The target is an NADPH-dependent FMN reductase-like domain-containing protein from Actinomycetes.

Target sequence: MRMLVIIGSPRPHSSTGRLAAACADAVGSTGGEVRSIELARVPRSDLSRLALPERVDAVDAIVLASPVHHSGYSGLLKTALDELPRTGFAGKAVGLVAHGSGPRTGNVVCDQLRTVARSLGGWVVPTQIAACPEDFVVVREGRGSRPAGGTATMPDAALADRIDRFAAELHRCTAMLGLTVGTGAEAGPV

Starting nanobody, numbered sequentially along the chain: QVQLQESGGGLVQAGGSLRLSCAASGRTFSIYLMGWFRQAPGKEREFVAAVYMSSRSSYNADSVKGRFTISRDNAKNTVSLQMNSLKPEDTAVYYCAAVESVRGGEAEFDYWGQGTQVTVSS

A model of the two together, with the target as the first chain:
Amino acid sequence: MRMLVIIGSPRPHSSTGRLAAACADAVGSTGGEVRSIELARVPRSDLSRLALPERVDAVDAIVLASPVHHSGYSGLLKTALDELPRTGFAGKAVGLVAHGSGPRTGNVVCDQLRTVARSLGGWVVPTQIAACPEDFVVVREGRGSRPAGGTATMPDAALADRIDRFAAELHRCTAMLGLTVGTGAEAGPV
Amino acid sequence: QVQLQESGGGLVQAGGSLRLSCAASGRTFSIYLMGWFRQAPGKEREFVAAVYMSSRSSYNADSVKGRFTISRDNAKNTVSLQMNSLKPEDTAVYYCAAVESVRGGEAEFDYWGQGTQVTVSS
């Protein structure tokens, strides 16, 4: 599976980006080829030069990752997605990722992105990743007599299990869609 | 008490592969996650990879993503680190470590192995 992750945070090195990277790692560890676009690293005047339709066409699956902004997904991500044609996600598996300040705020954003992804013809997997800072743990070498050093922030066990299910669903959806060859909008005659 | 024993270190040429193993013994039922750290001469010990004992999820440090794979053997309380495309800068002592519990959003490694030397020659 070839996958494109679109990170809609307006800031580089964001919590949204960290969560998206954890999701990308889960897909990669099960044999996926993953590429990421950080929209924060693209000048606003150059968004149309991303050739996003061509990049989407080159992959089998899309992950949309957004911070929670006013109970919605980011305007930067909306601007990028508006470069896509009506069928921009046709025949593609889609995964939804949102990071917010509280435990349930990301689900509203994922639900909004689900509507957008389906309107673009995407096959959105049932599991979505809505996380907040409390869903992460800081992994340290130790305290007391041990030397300080070696720090990582990673999903807690519950979030890690959801990310595993998310990755598995993306792989299954992509495999199922791969059985449907050569049809427009990926729908054959009924 | 939990005891950790590394194995599989050695000398390998750049571009080569090596597989480290870590066997846990003692009160292993309480282990939250297991992982690997490494320490090169003159450098601070750094995190390499970790895996949860309750799921398949793992995390790799950026410096080793795509090259190293951590895995767990369900039946043996053993974790392994498959190291591919090795570079001279991967030369270090590799330590197995385990976390017993999480407190206040922090997972601290309570148990440590003695370390195993990995040397990558050019």

All structures and binding effects described here are computed, not measured.

The first trial is F29->S/R56->G/E106->T, one substitution in each CDR of the binder. F29 has no stable contact with the target, R56 hydrogen-bonds through its backbone to target D164, and E106 only grazes target V138 and R140. Predicted affinity rises sharply, and the variant becomes the baseline. S29 and G56 make no lasting contacts, but T106 packs against R140, and binder F109 gains a backbone hydrogen bond to target G142. Threonine is β-branched and favors an extended chain, so it may help CDR3 lie along the target's strand, though the three substitutions cannot be credited separately.

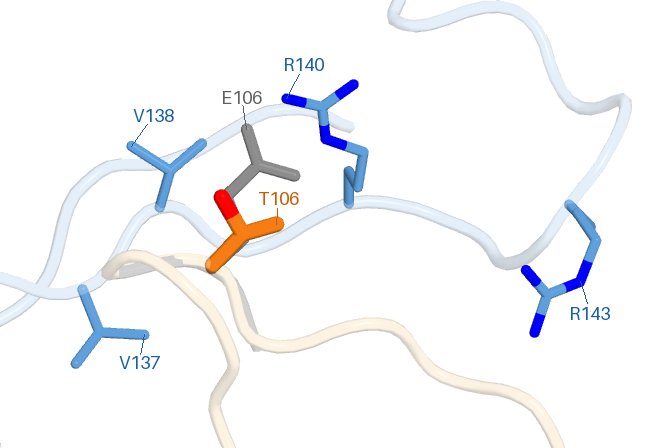
E106->T beside target V137, V138, R140 and R143, with the old side chain in gray, the new one in orange and target residues in blue. The close-ups each come from a single predicted structure, whose polar contacts are dashed; the description keeps to bonds found in a majority of the models.

Y32->F takes the hydroxyl off a CDR1 tyrosine that, in the baseline, just brushes target A157. Computed binding is essentially unchanged, and the baseline keeps its tyrosine. F32 brushes A157 in the same way, so the hydroxyl seems to contribute little. A few CDR3 contacts drop out, including the F109 bond to target G142, at no apparent cost.

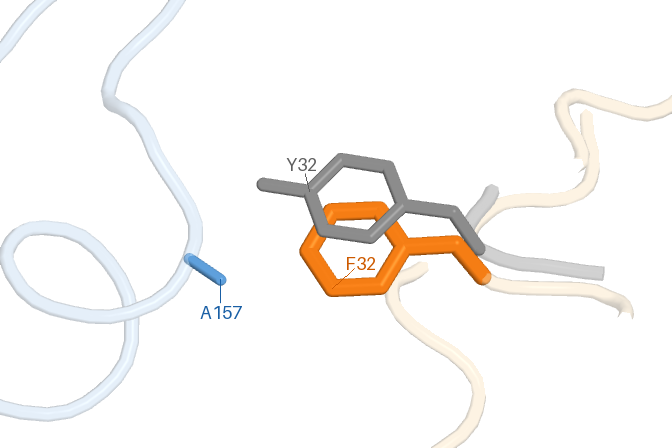
Y32->F next to target A157.

Next door, L33->W replaces a leucine that rests against target M154. The variant comes out far behind in the prediction and is set aside. No reliable bound arrangement emerges, so there are no new contacts to inspect. Binder A50, Y52 and Y59 also gather around M154, and an indole ring may be more than that space can hold.

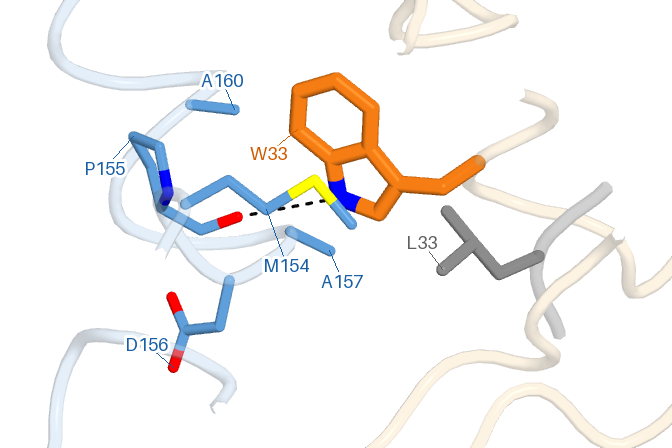
L33->W with target M154, P155, D156, A157 and A160.

S57->T/T106->P alters both CDR2 and CDR3. S57 lies against the target helix at A160 and hydrogen-bonds to D164, while T106 leans on target R140. The pair is expected to reduce affinity greatly, and neither substitution is kept. The binder cannot be placed with confidence. Proline could distort the stretch of CDR3 that pairs with the target's backbone, or threonine's extra methyl could crowd the helix; either might be responsible.

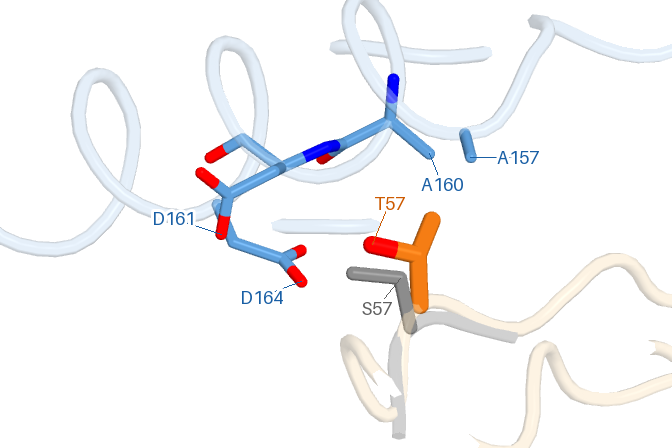
S57->T laid onto the baseline's pose, with target A157, A160, D161 and D164.

In S55->R/A107->P, the CDR2 serine has only a glancing contact with target D161, whereas A107 in CDR3 forms backbone hydrogen bonds with target V138 and R140. Predicted affinity falls steeply, so the baseline stands. Again the model gives no dependable complex. Proline has no amide hydrogen to donate and would be expected to break the strand pairing at 107, which makes it the likelier culprit, although R55 is not tested alone.

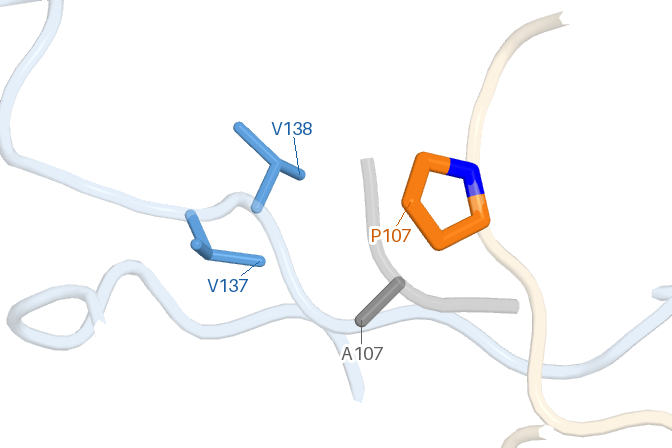
A107->P superposed on the baseline's pose, beside target V137 and V138.

L33->F returns to the CDR1 leucine that sits against target M154. Computed binding goes down a long way, and the leucine stays. This time the complex can be examined: F33 still touches M154, while binder E108 loses its packing on target R140. That small change does not readily explain so large a drop. Taken with the tryptophan, it suggests that an aromatic ring fits poorly here even when it reaches the methionine.

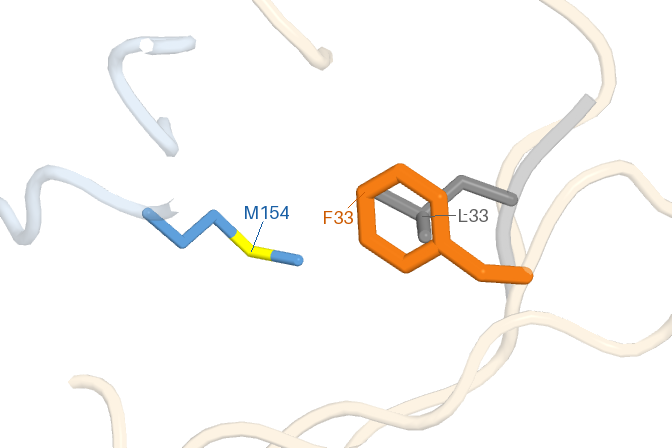
L33->F beside target M154.

L33->I/V102->S combines an isomer of that leucine, the neighbor of target M154, with a polar replacement for the CDR3 valine that packs against target V137. It finishes well behind the baseline in the prediction and is dropped. The binding mode is too uncertain to read. Isoleucine branches closer to the backbone and may fit a tight site badly, while serine gives up a hydrophobic contact. That contact also disappeared harmlessly with Y32->F, so its loss alone is an unconvincing explanation.

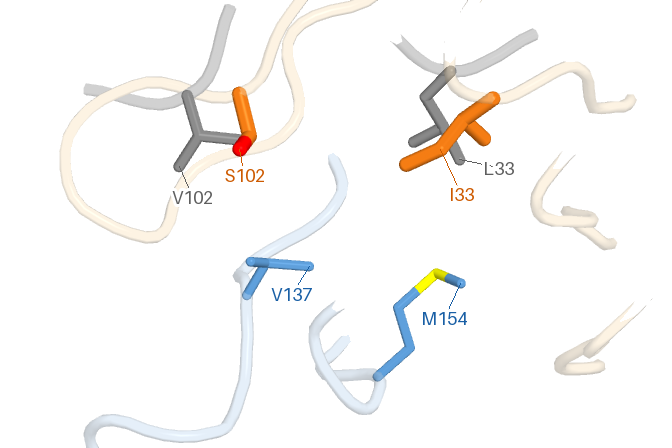
L33->I/V102->S with target V137 and M154.

G105->M adds a long side chain to a CDR3 glycine whose backbone hydrogen-bonds to target V138. Predicted affinity holds about level, and the glycine is retained. M105 preserves the backbone bond and reaches target E134, while binder V102 comes away from target V137. The position evidently has room for a side chain, but methionine against a glutamate probably offers little hydrophobic reward.

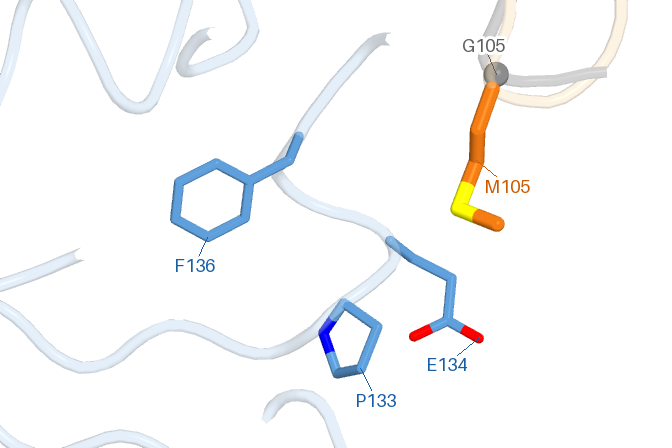
G105->M near target P133, E134 and F136.

S101->G/A107->L stays within CDR3. S101 makes no persistent target contact, and A107 engages target V138 and R140 through its backbone. This variant comes out ahead in the prediction and takes over as the baseline. L107 keeps the backbone bonds and now packs against target V137, V139 and M154, while G101 remains off the interface. Around them, binder T106 picks up target V138, W112 hydrogen-bonds to the backbone of target E141, and E46 meets target G149; the V102 contact with V137, the E108 contact with R140 and the F109 bond to G142 are lost. Leucine plausibly fills a hydrophobic patch that alanine was too short to cover, although glycine could also help by letting the loop adjust.

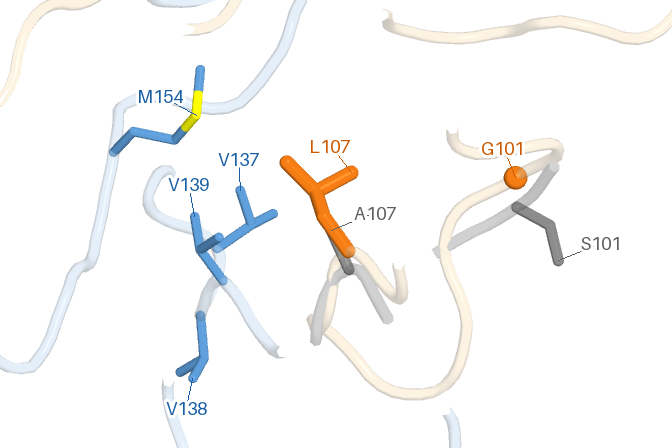
S101->G/A107->L with target V137, V138, V139 and M154.

L33->A shortens the CDR1 leucine, which in the new baseline only skims target M154. The substitution is expected to enhance affinity and is carried forward. A33 has no steady contact of its own, but framework F37 of the binder now packs against target V139, and E46 leaves target G149. With L107 also reaching M154, trimming residue 33 may relieve crowding and let the surfaces settle together. Limited space would also account for the results with tryptophan, phenylalanine and perhaps isoleucine, though those were tried while 107 was still alanine.

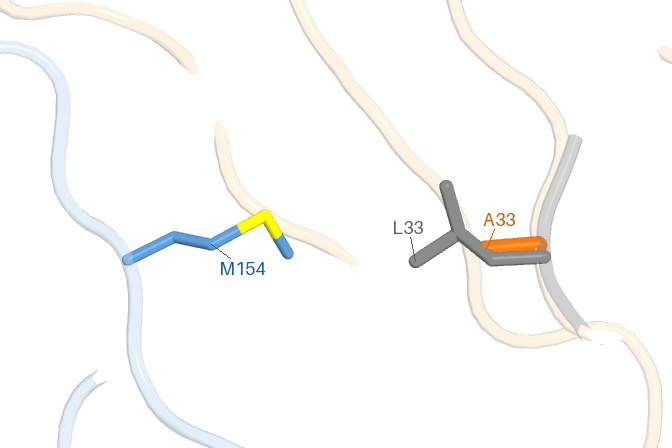
L33->A beside target M154.

R103->K modifies a CDR3 arginine that sits close to another positive charge, target R143. Computed binding barely moves, and the baseline is unchanged. K103 has no stable contact with the target, and binder W112 loses its hydrogen bond to target E141. Either the repulsion is mild, as it often is between solvent-exposed charges, or its relief is offset by the lost bond.

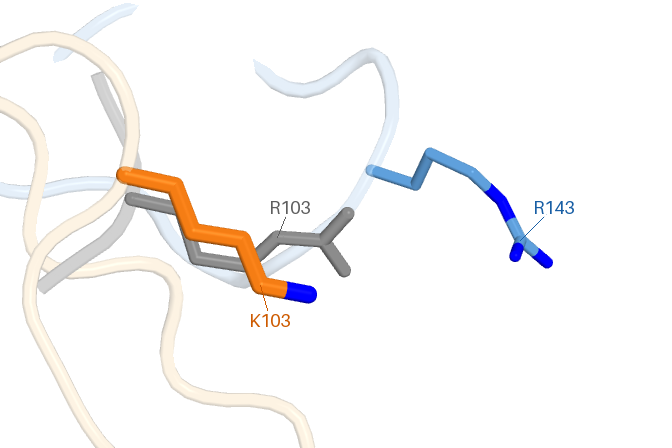
R103->K near target R143.

S57->R/G105->D/D110->E changes three hydrogen-bonding residues. S57 bonds to target D164 and lies against A160, G105 pairs with the backbone of target V138, and D110 bonds to the backbone of target R143. Predicted affinity falls heavily, and none of the three is adopted. R57 forms a salt bridge with D164 while touching A160, and D105 keeps the backbone pairing. However, E110 no longer holds the R143 backbone, and framework N60 of the binder loses its hydrogen bond to target D25. Arginine may be too bulky against the helix, aspartate may be unwelcome near target E134, or glutamate may be too long for its bond. Whatever the cause, a new salt bridge does not compensate.

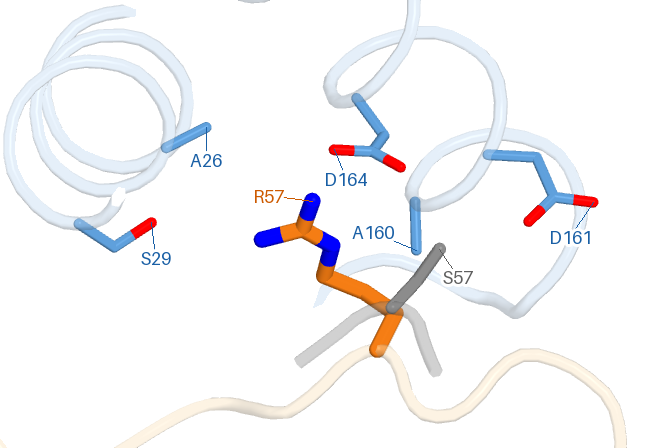
S57->R with target A26, S29, A160, D161 and D164.

S54->D/S58->A/R103->K replaces two CDR2 serines that have no regular target contact, along with the arginine near target R143. The prediction puts it roughly even with the baseline, which stays in place. None of the new side chains engages the target, and binder F109 regains its backbone bond to target G142 without evident benefit. Positions 54 and 58 appear peripheral enough to accept these changes.

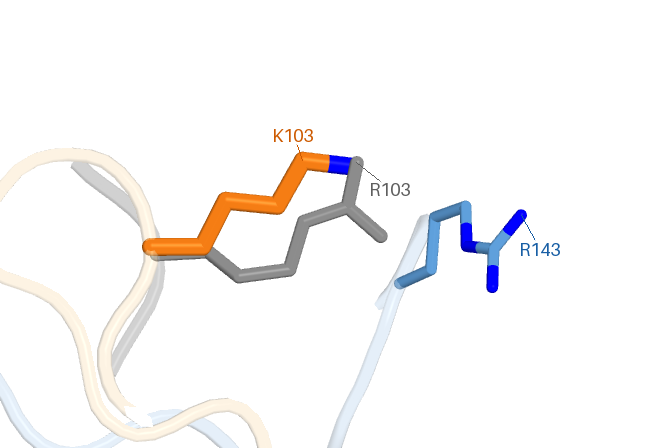
R103->K from this combination, with target R143.

Y52->I/T106->M involves two well-connected residues. Y52 in CDR2 packs against target M154, D156, A157 and A160 and hydrogen-bonds to the backbone of P155, while T106 lies on target V138 and R140. Computed binding goes down drastically, and the variant is discarded. No trustworthy complex is obtained. Isoleucine can supply neither tyrosine's broad ring nor its hydroxyl, making it the natural suspect, but the methionine may share the blame.

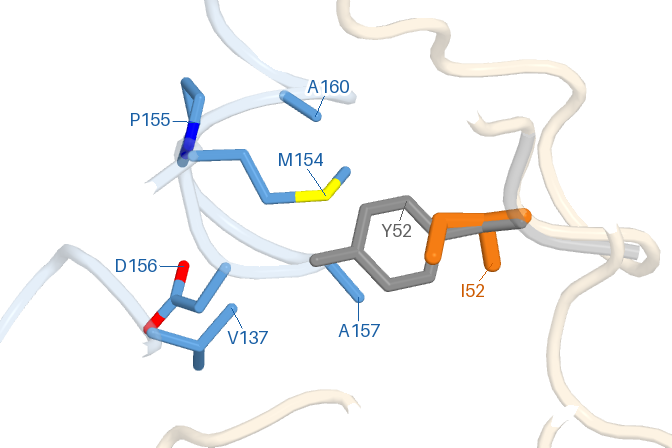
Y52->I overlaid on the baseline's pose, with target V137, M154, P155, D156, A157 and A160.

In S58->A/E100->L/R103->K, neither S58 in CDR2 nor E100 in CDR3 holds a steady target contact, and R103 again lies near target R143. Predicted affinity stays much the same, so the baseline is retained. All three replacements remain clear of the target. A leucine at 100 presumably gains nothing because it finds no target surface to bury itself against.

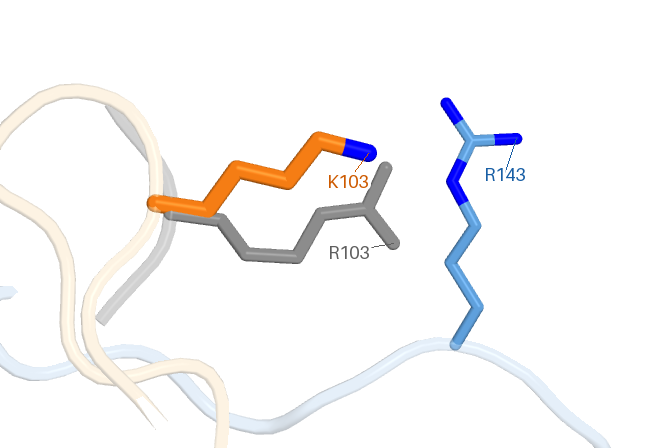
R103->K in this variant, shown with target R143.

The best design overall carries F29->S/L33->A/R56->G/S101->G/E106->T/A107->L. It comes out far ahead of the starting nanobody in the prediction, with a confidently modelled interface.

Final sequence: QVQLQESGGGLVQAGGSLRLSCAASGRTSSIYAMGWFRQAPGKEREFVAAVYMSSGSSYNADSVKGRFTISRDNAKNTVSLQMNSLKPEDTAVYYCAAVEGVRGGTLEFDYWGQGTQVTVSS

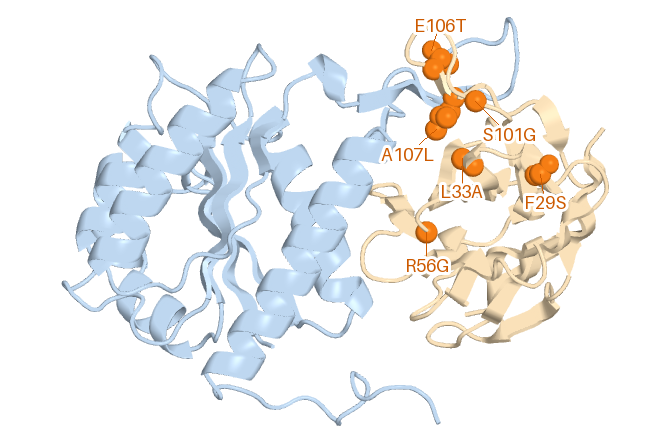
The whole final complex, with the target in pale blue, the binder in pale orange and the side chains that differ from the start as orange spheres.

Against this target, the predictions favor a CDR3 that runs alongside the strand at target V138 and R140, paired through the backbones of binder residues 105, 107 and 109. The favored version has threonine at 106, leucine at 107 to cover target V137 and M154, and aspartate at 110 to hold the R143 backbone. Binder F37, F47 and F109 provide aromatic cover for target V139, while R45 and W112 meet target E141.

On the CDR2 side, the predictions favor keeping tyrosine at 52 across the target's M154 to A160 segment and a small hydroxyl-bearing serine at 57 against target A160 and D164. Binder A50 and Y59 help enclose M154, and N60 and K65 reach target D25. Position 33 does best with alanine, apparently leaving room for its neighbors.

The clearest thing to avoid is an aromatic side chain at 33. Proline at 106 or 107, larger residues at 57 and loss of the tyrosine at 52 also look unfavorable, though each was tried only in combination. The substitutions tried at 32, 54, 58, 100 and 103 make little predicted difference, so the design seems to depend far more on backbone pairing and a close hydrophobic fit around target V137, V139 and M154.